The target was a DUF6869 domain-containing protein from Xanthomonadales.

Target sequence: MPLEPELIAAWADAYIRESAKDRDRTKTSDDWWAVADLMLPKTLDNAENAWQVIHAVLARKPSDRVISVLAAGPLEDLIAAFGPEFIDRIEQAAKQDPAFRHLLGGVWKRSTDAVWARIERARGAVW

Starting binder sequence: SEELRKRLEELEVFAKEKLSGKEKEFEKAAEKAKILGGEELEKLIKSVRINQTIYDFFANFLEDVQDMLEDLDNQ

Folding the sequences together gives this model.
């Protein structure tokens, strides 16, 4: 069961706060788990929540630093764990949203060859 | 708890894999830099800076995970 929109929004805000932190680390916080829990989804429900949070983060137009971590962490992990289940939606999002198409440029291959071929066709510039 | 430890151990492996992958990409970039110039070199340098940011993030994340695992061991 996917989370309510206001919980997705709050998660996205926490993700941005934590992933934007500079090199001076402080004690682990609730915001830390907003980053950690978005990676390595174990269930389809976890993956659906991750998908919603990824888009909520993109909608906030965060810094390049946050975009880089979002691609290399949550999006790459979602594709690695649940690529077949999400590839149709990934293709559609890349066609409709230039920010999502850009985000795909930071994802490395960790999926099956079939899913990866479709990712390569859907993405824009690799960065 | 045992669930927390298990989750942290999975995150530790994950972060180490991300760092290893970036290290290999940095090695490849160093070789390419020997033969590139102009616009191609500029693109490579920009990509390296982005990947350094990602590397630093996962290095800090790994340290946090390891600190939490150490704290569990000291309970």

All structures and effects on binding described here were computed predictions, and none was measured.

Trial 1 introduced D64→L in helix 2 of the starting binder, the initial parent. According to the prediction, it made the binder worse at holding the target. D64 had both rested against target W32 and hydrogen-bonded to it. Leucine kept the contact but could not form the bond, which probably mattered. Binder L8 and M68 also lost contact with target W33 and T28, respectively. The parent was retained.

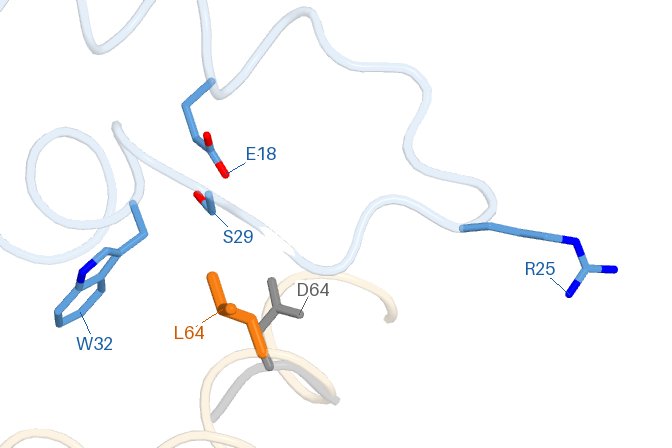
D64→L near target W32, with the old side chain in gray, the new one in orange and target residues in blue. In every panel, a dashed line is a polar contact in that particular model; the text goes by what most predictions agree on, which may be fewer bonds.

Trial 2 combined K22→S in helix 1 with F57→L in helix 2, a pair predicted to worsen binding. Binder position 22 only grazed target W108 with either residue. F57 had spanned target S19, V35 and V69, whereas the smaller leucine reached only V69. Poorer filling of that surface was the likelier cause, although neither mutation was tested alone. Both were discarded.

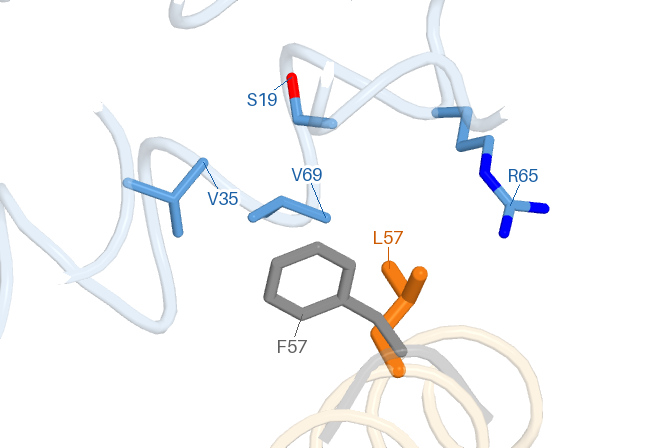
F57→L with target S19, V35, R65 and V69.

With R7→S and L8→R in helix 1, the binder in trial 3 was predicted to underperform the parent by a wide margin. R7 had hydrogen-bonded to the backbone of target A36 and M39, while the short serine made no lasting contact. At binder position 8, leucine against target W33 gave way to arginine against W32, bringing charge to an aromatic surface. The two effects could not be separated, and the pair was dropped.

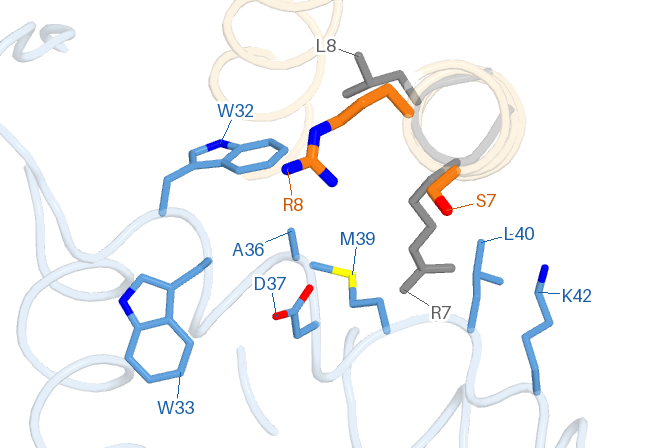
R7→S and L8→R with target W32, W33, A36 and M39.

After F57→K and F58→Y in helix 2 (trial 4), predicted binding was much weaker. K57 hydrogen-bonded to the backbone of target S19 and still touched V69, but lost V35 and placed a positive charge near R65. Y58 kept target M39, lost A72 and hydrogen-bonded to D77. New polar contacts, including a salt bridge from binder K22 to target E76, apparently could not offset charge repulsion and poorer nonpolar packing. The parent stood.

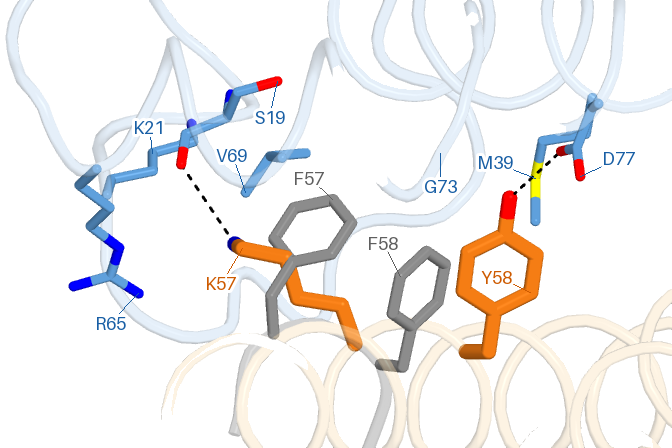
F57→K and F58→Y with target S19, M39, R65, V69 and D77.

In trial 5, L8→R in helix 1 together with F61→I in helix 2 hindered predicted binding. Binder R8 again lay against target W32 rather than W33. F61 had nestled among target W32, A36 and M39, but isoleucine merely brushed V35 and M39, suggesting an underfilled site. Binder K18 also lost its salt bridge to target D77. Neither mutation was kept.

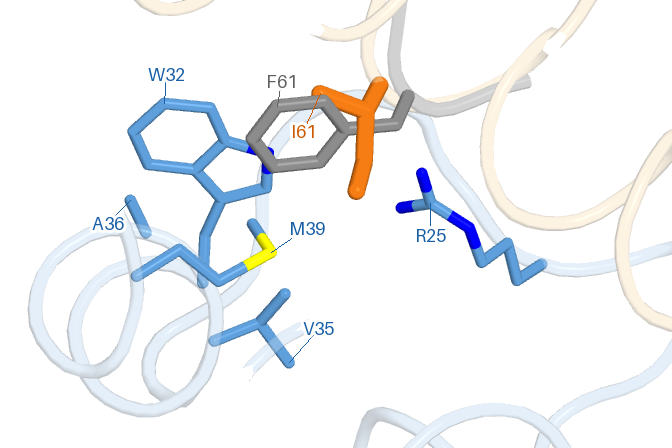
F61→I with target W32, V35, A36 and M39.

Relative to the parent, F58→Y with F61→W in helix 2 (trial 6) greatly weakened the modelled association with the target. W61 preserved the contacts of F61 with target W32, A36 and M39. Y58 again lost target A72, this time hydrogen-bonding to the backbone of G73. Both designs containing Y58 fared very poorly, hinting that a hydroxyl was unwelcome there, though the bulk of W61 could also have contributed. The pair was rejected.

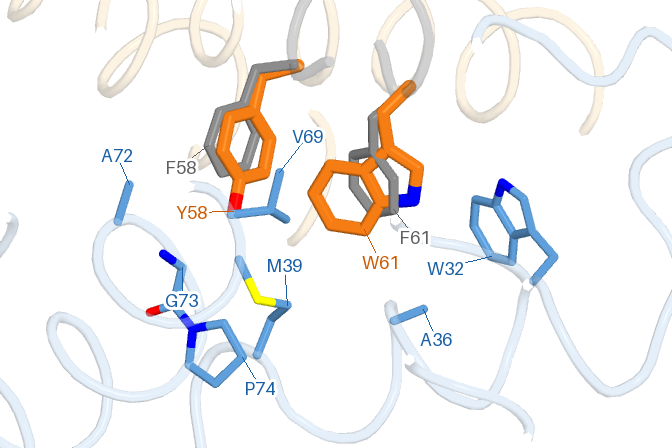
F58→Y and F61→W with target W32, A36, M39, A72 and G73.

Trial 7 introduced G21→V in helix 1. According to the prediction, the binder was about as good at holding the target as before. Glycine had made no persistent contact, and valine reached target W108. That extra contact with a loop residue seemed to be worth little, and G21 was retained.

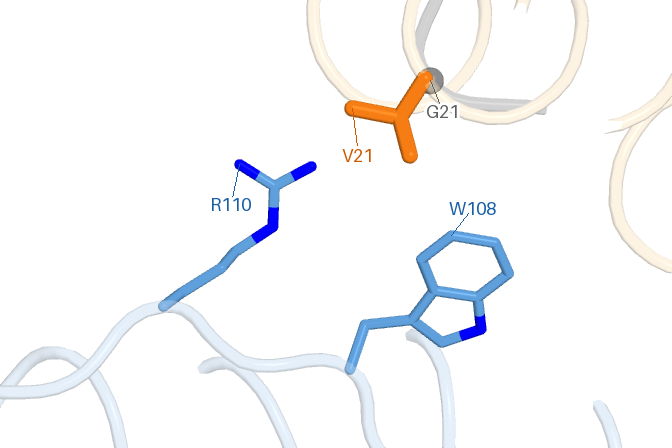
G21→V with target W108 and R110.

Trial 8 tested L4→N near the start of helix 1, which was predicted to leave binding essentially alone. Leucine had leaned on target W33, and the polar asparagine made no stable contact. This end of the helix therefore appeared to contribute little. The parent was unchanged.

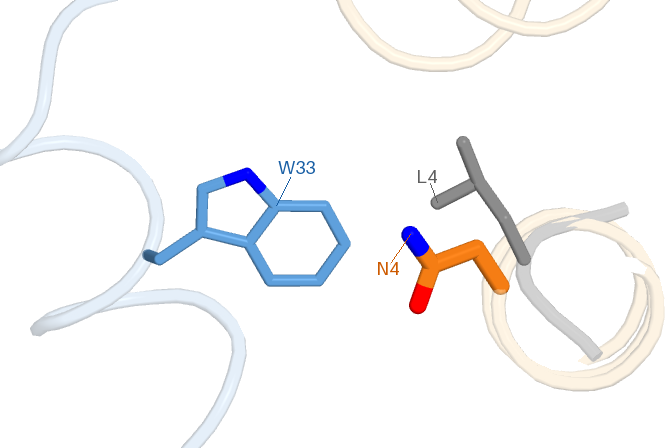
L4→N with target W33.

With L11→M in helix 1, the binder in trial 9 roughly matched the parent in the prediction. L11 had skimmed target W32, W33, A36 and L40, while the flexible methionine settled against A36. Contact with target W33 was gained by binder M68 and lost by L8. These nonpolar exchanges may have balanced out, and the mutation was not adopted.

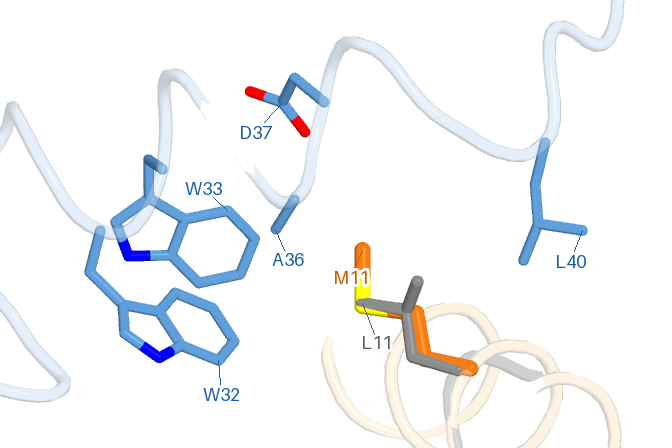
L11→M with target W32, W33, A36 and L40.

After G21→W in helix 1 and F57→H in helix 2 (trial 10), binding was predicted to be weaker. Despite its size, W21 scarcely reached target W108. H57 retained target V69 but lost S19 and V35, as leucine had. The smaller, more polar ring was plausibly a poor substitute for phenylalanine, although it was not tested alone. The parent was kept.

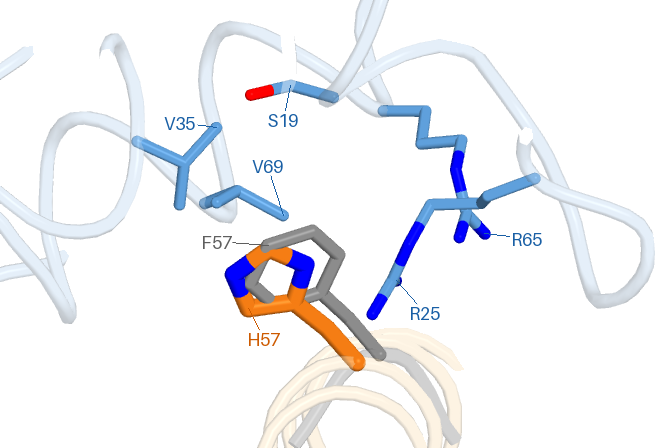
F57→H with target S19, V35, R65 and V69.

In trial 11, L11→R in helix 1 with M68→Q in helix 2 severely hindered predicted binding. In place of the light contacts of L11, arginine lay against target W33 and formed a salt bridge with D37. M68 had covered target T28 and W32, and glutamine held neither. The cost could have come from losing that cover, from crowding a charge into a largely nonpolar area, or from both. The pair was discarded.

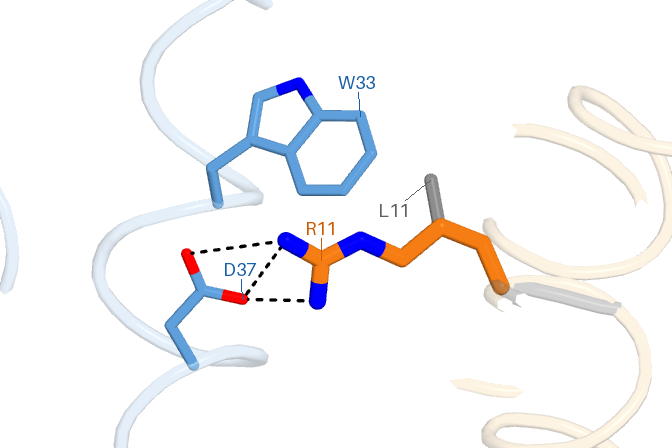
L11→R with target W33 and D37, showing the old binder laid onto the new pose.

Relative to the parent, F14→Y in helix 1 (trial 12) strengthened the predicted association with the target. Tyrosine preserved the ring's contacts with target M39, L40 and D77 and added a hydrogen bond to D77. The gain probably arose because the hydroxyl found a partner without displacing the ring's packing, in contrast to binder Y58. Binder F57 lost contact with target S19, which was evidently tolerable. This design became the parent.

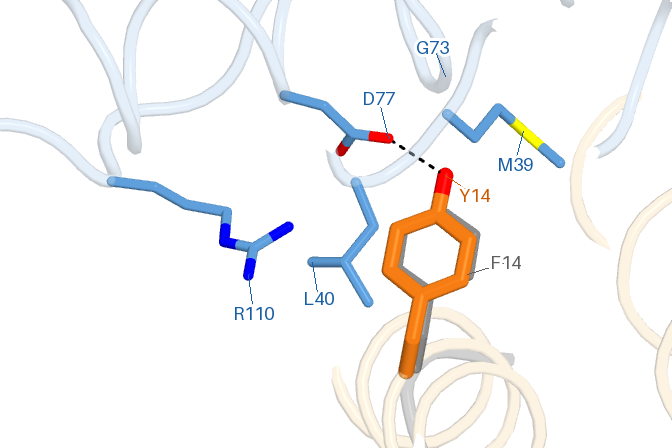
F14→Y with target M39, L40 and D77.

Trial 13 paired K22→A in helix 1 with D67→Y in helix 2. According to the prediction, they made the binder no better or worse at holding the target. Alanine, like lysine, hardly touched target W108. Tyrosine gave up the salt bridge between binder D67 and target R25 and found no regular partner, suggesting that the bridge was dispensable. Neither mutation was carried forward.

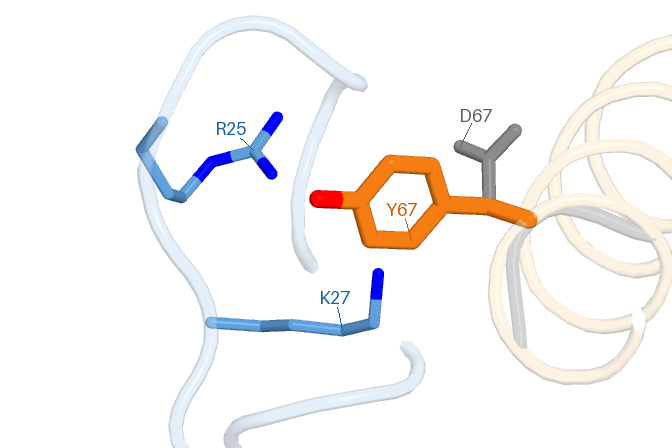
D67→Y with target R25 and K27.

Trial 14 combined K22→L in helix 1 with S47→Q in helix 2, a pair predicted to improve binding. Leucine sat against target W108, which lysine had only grazed. S47 had hydrogen-bonded to the backbone of target W127, whereas glutamine made only faint contact with V126 and W127. Nonpolar contact with the tryptophan was a possible benefit, but the gain could not be assigned to either mutation. Both entered the new parent.

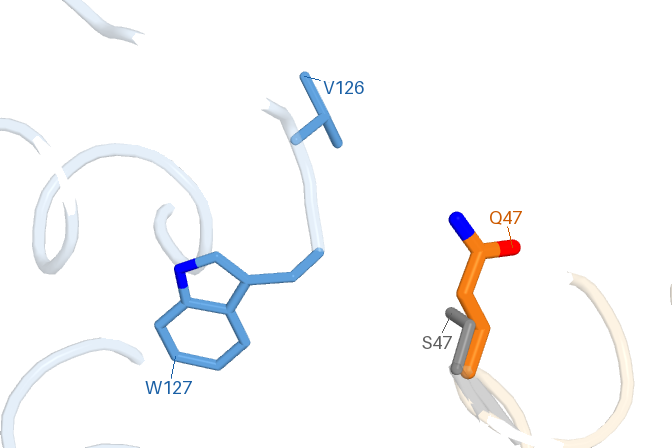
S47→Q with target V126 and W127.

With L22→N in helix 1, the binder in trial 15 was predicted to perform about as well as the parent. Asparagine gave up most of leucine's contact with target W108 at no evident cost. That contact was thus unlikely to account for the preceding gain, which the contacts left unexplained. L22 was retained.

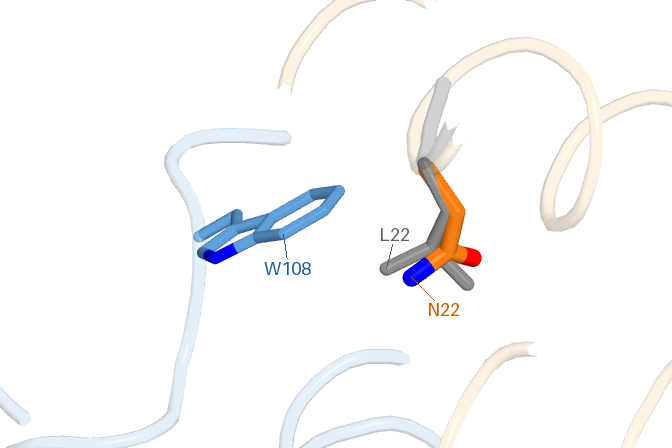
L22→N with target W108.

After R7→E and L22→F in helix 1 (trial 16), predicted binding was about the same. F22 rested on target W108 as leucine had. E7 lost the arginine's hydrogen bonds to the backbone of target A36, M39 and L40, and lay against W33 near the like-charged D37. The contacts did not explain this tolerance. Unless F22 compensated, R7 was not essential, which cast more suspicion on L8→R in trial 3. The parent stood.

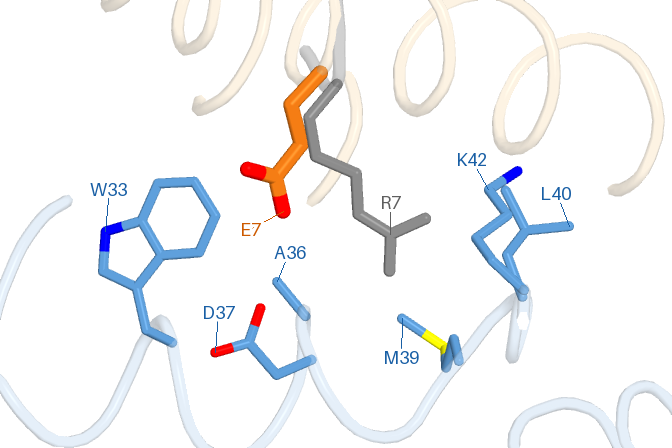
R7→E with target W33, A36, D37, M39 and L40.

In trial 17, F61→Y with D64→A in helix 2 hindered predicted binding. Y61 kept target W32 and A36 but exchanged M39 for V35. A64 still touched target W32 but, like leucine in trial 1, could not hydrogen-bond to it. The lost bond was a plausible cause, although the altered ring contacts could have shared the blame. The pair was dropped.

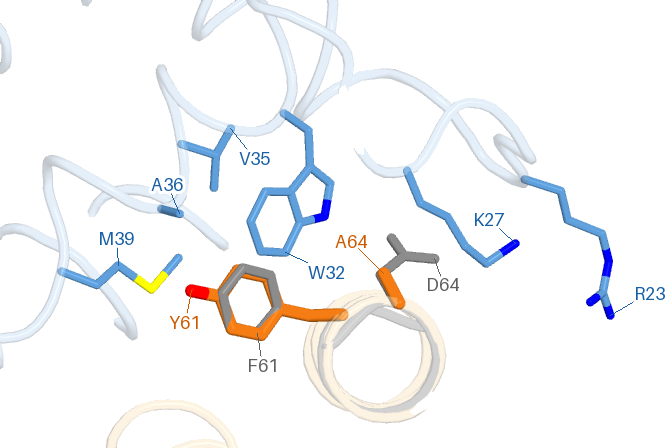
F61→Y and D64→A with target W32, V35, A36 and M39.

The best design overall came from trial 14 and carried F14→Y, K22→L and S47→Q. It was predicted, with a confidently modelled interface, to bind far better than the starting binder.

Final binder sequence: SEELRKRLEELEVYAKEKLSGLEKEFEKAAEKAKILGGEELEKLIKQVRINQTIYDFFANFLEDVQDMLEDLDNQ

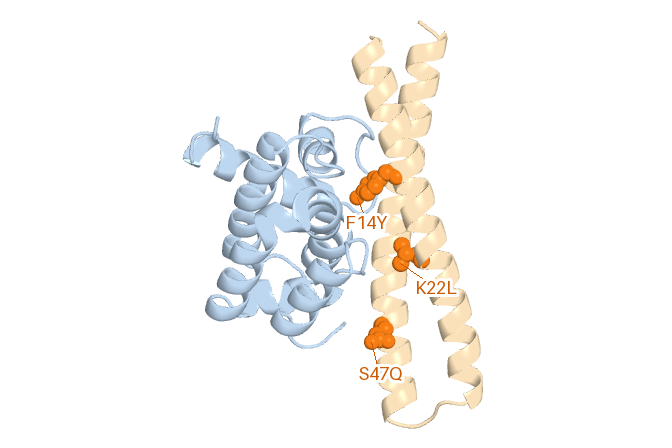
The final complex, with the target in pale blue, the binder in pale orange and side chains that differ from the start as orange spheres.

Overall, the predictions favored a nonpolar core with well-placed polar partners. In binder helix 2, they favored phenylalanine at position 57 against target V35 and V69, at 58 against M39 and A72, and at 61 against W32, A36 and M39. Every replacement of these rings fared worse, though always alongside another mutation. Aspartate was preferred at binder position 64, where it hydrogen-bonded to target W32, with M68 covering the same tryptophan. In helix 1, the clearest preference was for tyrosine at position 14, lying against target M39 and L40 and hydrogen-bonding to D77, while neighboring binder K18 formed salt bridges with target E76 and D77.

Binder positions 4, 21, 22 and 67 appeared permissive, and Q47 was favored only as part of a pair. The predictions argued against designs with arginine at binder position 8 or 11, lysine at 57, tyrosine at 58, glutamine at 68 or a nonpolar residue at 64. New hydrogen bonds and salt bridges did not rescue designs that gave up nonpolar packing in the core.